# Substitutions in a nanobody against ClpS

The target is the ATP-dependent Clp protease adaptor protein ClpS from Leptospiraceae: MTGAGVSQPSILEETEVRPRRNDGPWKVVLWDDDFHTYEYVIEMLMDVCQMPWEKAFQHAVEVDTKKKTIVFSGELEHAEFVHERILNYGPDPRMSSSKGSMTATLEQ

The starting nanobody binder, numbered sequentially along its chain: QLQLVESGGGLVQAGGSMRLSCAASGSIPFYSDGWHRQAPGKQRELVAAILGSLTHYDDSVKGRFTISRDNTKNTVYLQMNSLKVEDTAVYYCARWDYDDDGYSYWGQGTQVTVSS

Modelled complex:
Amino acid sequence: MTGAGVSQPSILEETEVRPRRNDGPWKVVLWDDDFHTYEYVIEMLMDVCQMPWEKAFQHAVEVDTKKKTIVFSGELEHAEFVHERILNYGPDPRMSSSKGSMTATLEQ
Amino acid sequence: QLQLVESGGGLVQAGGSMRLSCAASGSIPFYSDGWHRQAPGKQRELVAAILGSLTHYDDSVKGRFTISRDNTKNTVYLQMNSLKVEDTAVYYCARWDYDDDGYSYWGQGTQVTVSS
């Protein structure tokens, strides 16, 4: 987060895959970057994922130290909702360099 | 090794005020602080938390309790105003460490008893 190295999704070759089955669990993975503070991550996760402070703090630490954290695991439709909420949460008002939301991916 | 010691608890009448202190002995590079409480027969619950300028309060204490930190004394405070009988509990301070394992440090607790 603040002070961490640039956290971008790896440059990966995109592969078209067949439509995903609706089996669980589907995971929403939050990725580290240099444009969001701990405060932003904690507030966002408490709002989007309805998690208590201690859990949100634990995820903020994990994303900062391990470059990613799984913030949701469950049914596809709920995972899609969480994923969309993260991507639409917006920039960190504490940082002028923050231009938008954090990066999150939906994975099985 | 980090140790947390709570003080300031005791008996107070409903409507009264009390300030709890949590002195830390030792140092860790990055952390979040909080106050929890456990009433008889209930699970321990978060009351207030602080990280930098960000504070968070349980709905039951918003507007009545204030968490703050004095970095020069390595001490976290909980100012409790307009106390209610329902606030009676053992209050624990906690510090969440920023190592890879997310280790938590806890004090031994201080009793707060609010009489009607």
């Amino acid at each position: 987060m603040t002070g961490a190295g640039v956290s971008q999704p790896s440059i990966l070759e995109e592969t078209e895959v067949r439509p995903r089955r609706n089996d669980g669990p589907w995971k929403v993975v939050l990725w580290d970057d240099d444009f969001h503070t701990y405060e932003y991550v904690i507030e966002m996760l408490m709002d989007v994922c309805q998690m208590p402070w201690e859990k949100a703090f634990q995820h903020a630490v994990e994303v900062d130290t391990k470059k990613k954290t799984i913030v949701f695991s469950g049914e596809l439709e709920h995972a899609e909702f969480v994923h969309e909420r993260i991507l639409n949460y917006g920039p960190d008002p504490r940082m002028s360099s923050s231009k938008g939301s954090m990066t999150a991916t939906l994975e099985q | 090794q980090l140790q947390l010691v709570e003080s300031g608890g005791g008996l107070v009448q409903a409507g009264g005020s009390m300030r709890l202190s949590c002195a830390a002995s030792g140092s860790i590079p990055f952390y979040s602080d909080g106050w929890h409480r456990q009433a008889p027969g209930k699970q321990r619950e978060l009351v207030a938390a602080i990280l930098g300028s960000l504070t968070h309060y349980d709905d039951s204490v918003k507007g009545r309790f204030t968490i703050s930190r004095d970095n020069t004394k390595n001490t976290v405070y909980l100012q409790m105003n307009s106390l209610k009988v329902e606030d009676t509990a053992v209050y624990y301070c906690a510090r969440w460490d920023y190592d890879d394992d997310g280790y938590s440090y806890w004090g031994q607790g201080t009793q707060v008893t609010v009489s009607s």

All structures and binding outcomes here are computed, not measured.

## Mutant 1

Q: Does the binder substitution D100->N make a weaker or stronger partner for ClpS?

A: Weaker, by prediction, so the starting design remains the incumbent. In CDR3, D100 only grazes target T65 and K66, and the mutant cannot be placed reliably. The lost negative charge may have complemented that lysine.

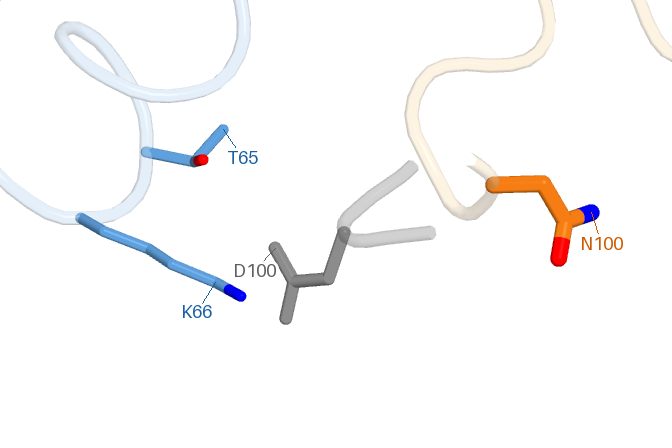
D100->N overlaid on the incumbent's pose near target T65 and K66, with the old side chain gray, the new one orange and target residues blue. These views use one predicted model apiece and draw its polar contacts as dashes; some don't hold up in repeat predictions, and the text doesn't count them.

## Mutant 2

Q: Is D100->L a gain, a loss or neutral for binding?

A: A predicted loss. No reliable pose shows whether leucine keeps the faint contact with target T65 and K66. Both a polar and a hydrophobic replacement fare worse, which suggests that aspartate's charge matters.

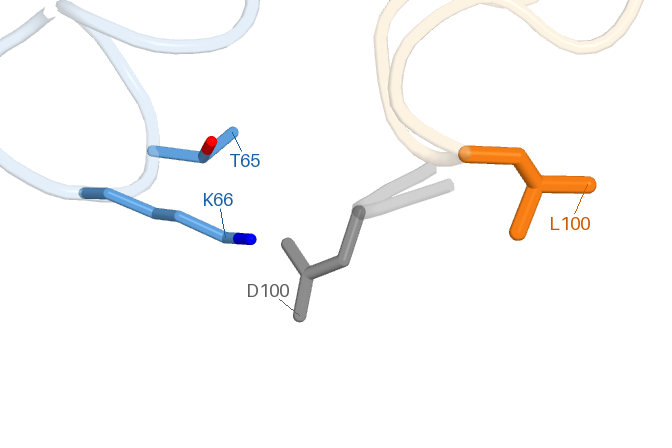
D100->L overlaid on the incumbent's pose near target T65 and K66.

## Mutant 3

Q: Is S32->D affinity-enhancing, affinity-reducing or affinity-neutral?

A: Affinity-reducing, in the model. In CDR1, S32 hydrogen-bonds to target W53 and rests against F57, while aspartate's placement is uncertain. A charge is probably costly to bury beside these aromatic rings.

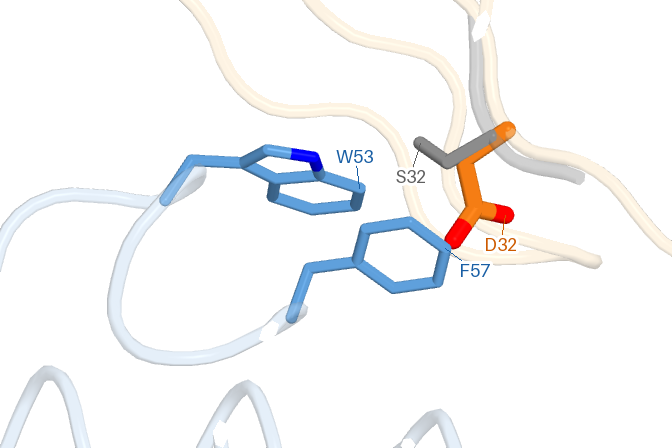
S32->D overlaid on the incumbent's pose beside target W53 and F57.

## Mutant 4

Q: Is there any binding benefit from I50->P?

A: None, it is a predicted liability. I50 in CDR2 merely brushes target W53, and the mutant has no dependable pose. Proline restricts the backbone and lacks an amide hydrogen, so it may distort the neighbouring binder residues.

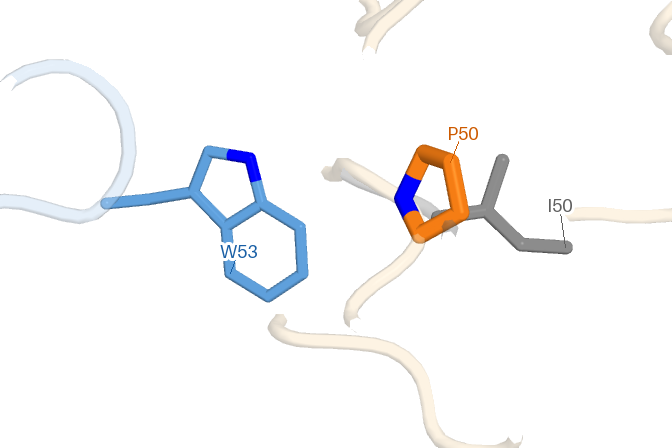
I50->P overlaid on the incumbent's pose beside target W53.

## Mutant 5

Q: Does F30->R compromise binding relative to the incumbent?

A: No, it is a predicted improvement and becomes the incumbent. In CDR1, F30 lies against target Y38, whereas arginine forms a salt bridge with target D64. Binder L46 also gains contact with target E54, and binder L51 with target E39. Binder S32 loses its hydrogen bond to target W53, and binder Y98 leaves target V61. The new charge pair plausibly helps outweigh those losses.

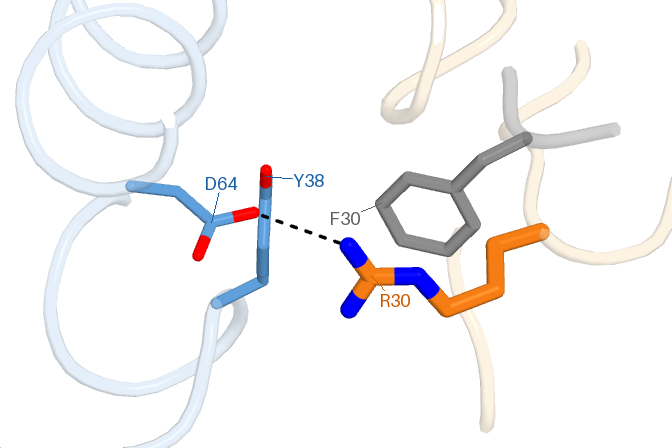
F30->R with target Y38 and D64.

## Mutant 6

Q: Does the S32->A mutant lose affinity for the target?

A: No, it gains predicted affinity and is carried forward. Serine now only skims target W53 and F57, while alanine nestles against W53. With the hydrogen bond already gone, a small nonpolar group probably suits this aromatic surface better than a hydroxyl.

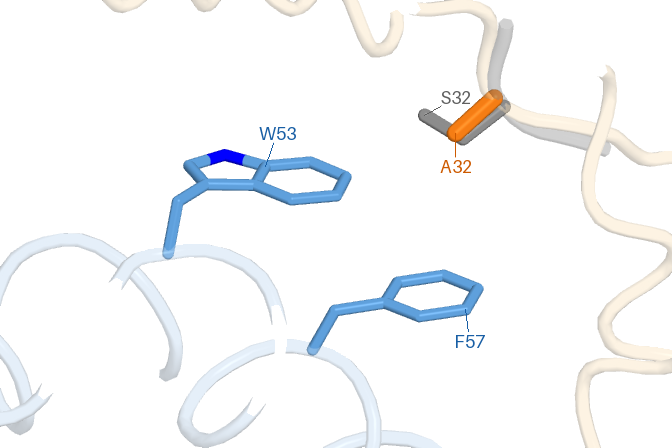
S32->A with target W53 and F57.

## Mutant 7

Q: Is the L54->N mutant a weaker or stronger partner?

A: Much weaker, the model indicates. L54 in CDR2 lies along a target helix at E39, I42 and E43. Asparagine keeps the E39 contact and hydrogen-bonds to E43, but gives up I42. Binder A32 also parts from target W53, and binder H56 from target M46. The polar replacement seems to cover the helix poorly.

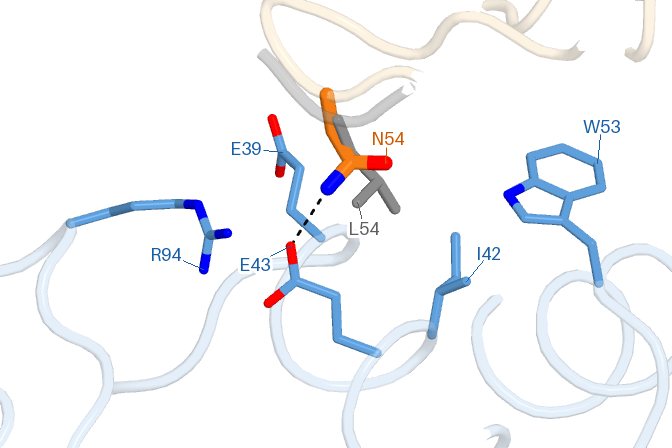
L54->N with target E39, I42, E43, W53 and R94.

## Mutant 8

Q: Does H56->N count as a binding gain, a loss or neutral?

A: A large predicted loss. At this CDR2 position, both histidine and asparagine sit against target M46 and W53, so the contacts do not explain the result. A ring may offer a broader packing surface.

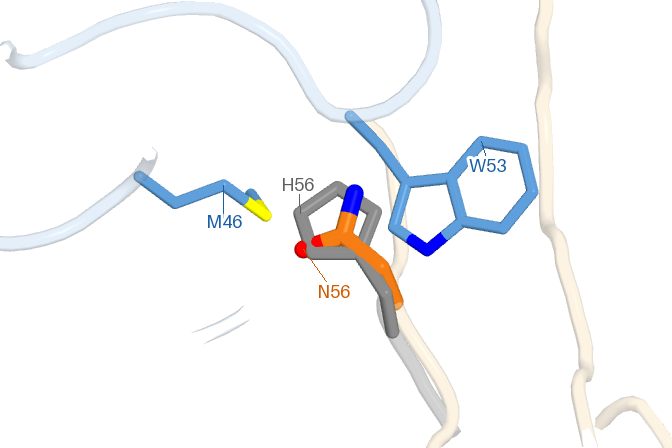
H56->N with target M46 and W53.

## Mutant 9

Q: Does Y98->K enhance affinity, reduce it or leave it unchanged?

A: It sharply reduces computed affinity. In CDR3, lysine meets target Y38 and F57 just as tyrosine does, though binder L51 loses contact with target E39. Placing a charge against this aromatic patch is a likely cost.

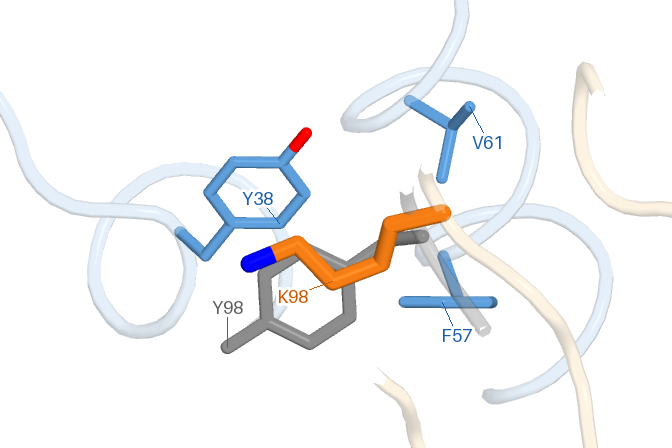
Y98->K with target Y38, F57 and V61.

## Mutant 10

Q: Does W96->F bring any binding benefit?

A: None, it is modelled as a serious liability. Either ring at this CDR3 position presses against target W53 and F57, leaving no lost contact to blame. Tryptophan's larger surface may fill the space more completely.

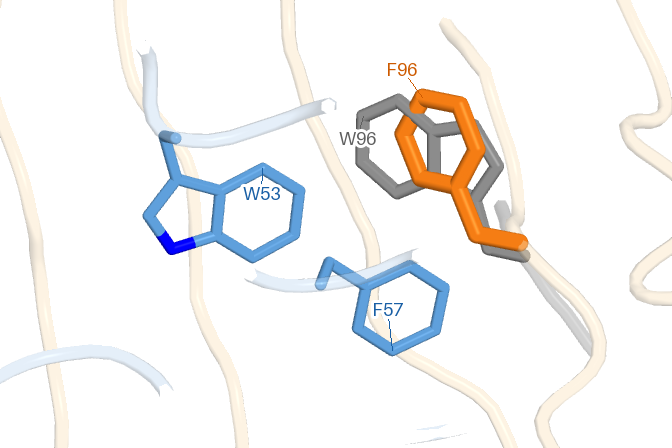
W96->F with target W53 and F57.

## Mutant 11

Q: Compared with the incumbent, does L54->Q compromise binding?

A: No, predicted binding is about the same, and the incumbent keeps leucine. Glutamine gives up leucine's contacts with target I42 and E43 but still lies against E39, adding hydrogen bonds to that residue's backbone and to target W53. Binder L51 gains target W53, while binder H56 loses target M46. Being longer than asparagine, glutamine may reach partners that repay the lost packing.

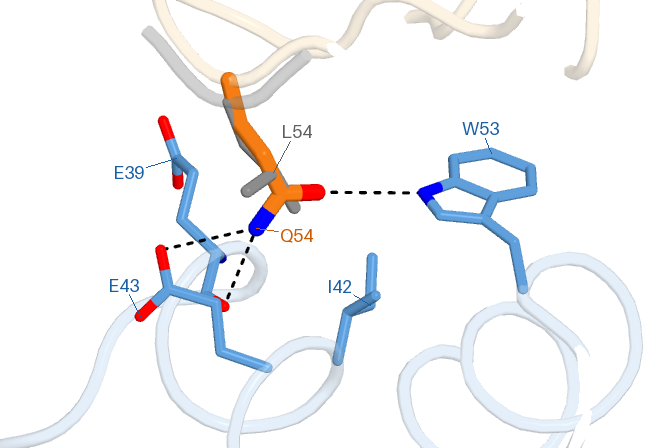
L54->Q with target E39, I42, E43 and W53.

## Mutant 12

Q: Does S53->K cost the binder affinity?

A: Yes, predicted affinity falls. In CDR2, binder S53 hydrogen-bonds to target R94 and, through its backbone, to target E39. Lysine makes neither bond and scarcely reaches E39. Its length may disturb a close polar fit.

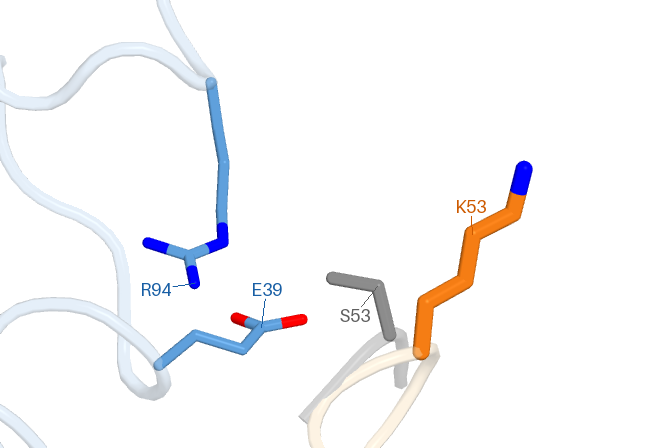
S53->K with target E39 and R94.

## Mutant 13

Q: Does Y98->V make a weaker or stronger partner?

A: Stronger, by prediction, and it becomes the incumbent. Valine keeps tyrosine's contacts with target Y38 and F57, so these alone do not explain the gain. Taken with the lysine result, it suggests a preference for a compact, nonpolar side chain.

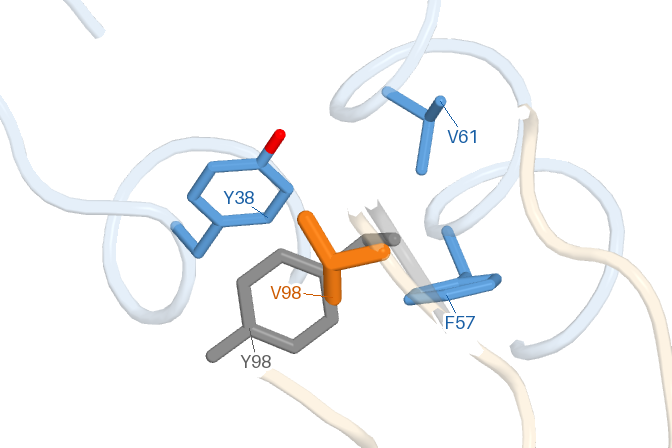
Y98->V with target Y38, F57 and V61.

## Mutant 14

Q: For binding, is A32->I a gain, a loss or neutral?

A: A heavy loss, as computed. Alanine now fits against both target W53 and F57, while the isoleucine mutant cannot be positioned with confidence. Its branched side chain is probably too bulky, despite being hydrophobic.

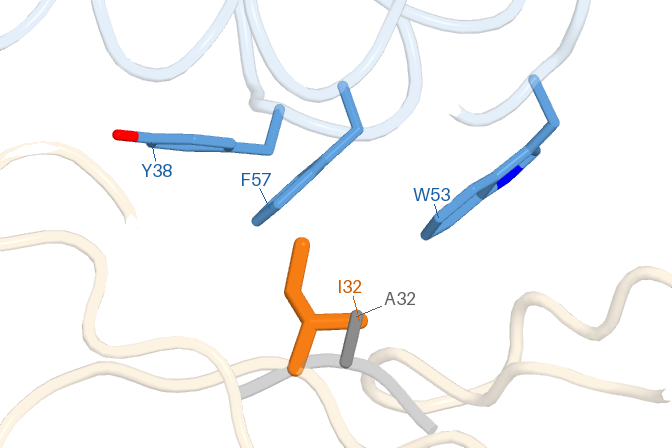
A32->I with target Y38, W53 and F57.

## Mutant 15

Q: With binder V98 in place, is L54->N affinity-enhancing, affinity-reducing or affinity-neutral?

A: Again strongly affinity-reducing in the model. Of leucine's target partners E39, I42 and E43, asparagine retains only E39. Binder A32 loses target W53, and target E39 loses both its contact with binder L51 and its bond to the binder S53 backbone. Asparagine appears to loosen the surrounding interface in either background.

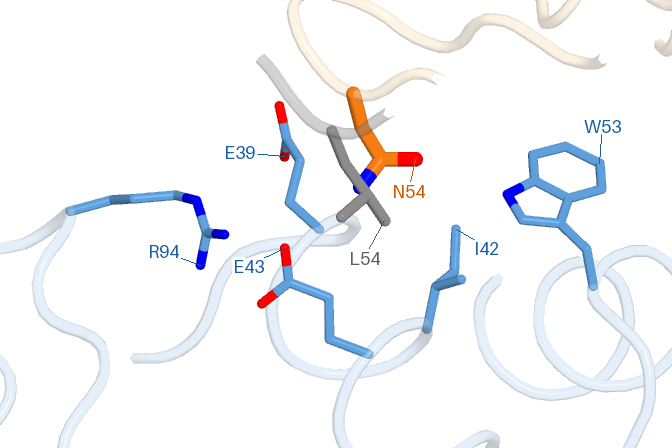
L54->N with target E39, I42, E43, W53 and R94.

## Mutant 16

Q: Is there any binding benefit from S53->Y?

A: None, it is expected to weaken binding. Serine's hydrogen bonds to target E39 and R94 give way to a glancing contact with E39. Tyrosine and lysine both fare worse, pointing to size and lost bonds as the likely shared cause.

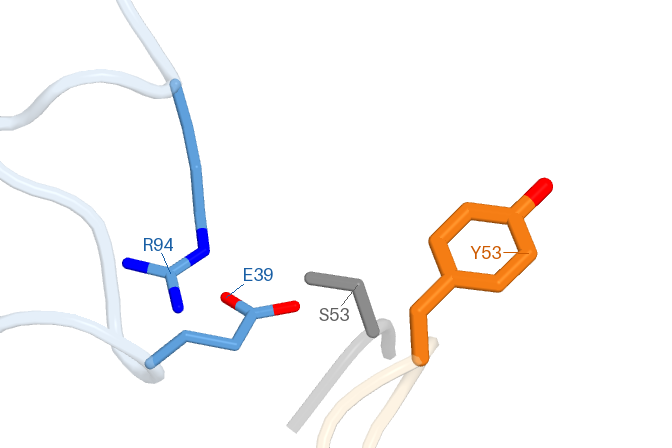
S53->Y with target E39 and R94.

## What ClpS wants from a binder

The best design carries F30->R, S32->A and Y98->V, has a confidently modelled interface and is predicted to bind far better than the start: QLQLVESGGGLVQAGGSMRLSCAASGSIPRYADGWHRQAPGKQRELVAAILGSLTHYDDSVKGRFTISRDNTKNTVYLQMNSLKVEDTAVYYCARWDVDDDGYSYWGQGTQVTVSS

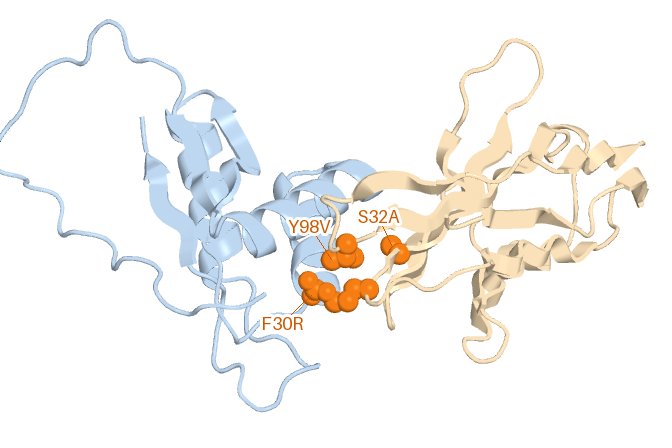
The final complex, with the target pale blue, the binder pale orange and side chains that differ from the start as orange spheres.

The predictions favor closely fitted cover for the target's aromatic Y38, W53 and F57. On the binder, that means small alanine at 32, compact valine at 98 and large tryptophan at 96, with histidine at 56 spanning target M46 and W53. Binder L46, A49 and L51 add packing, and binder H36 hydrogen-bonds to target E54, though no mutant tests these positions.

Around that patch, the predictions favor binder arginine at 30 to pair with target D64, serine at 53 to bond with target E39 and R94, and aspartate at 100. Binder position 54 takes leucine against the target helix, with glutamine about as good.

They argue against charge at binder positions 32 and 98, bulk at 32 and 53, proline at 50, asparagine at 54 or 56, and a smaller ring at 96.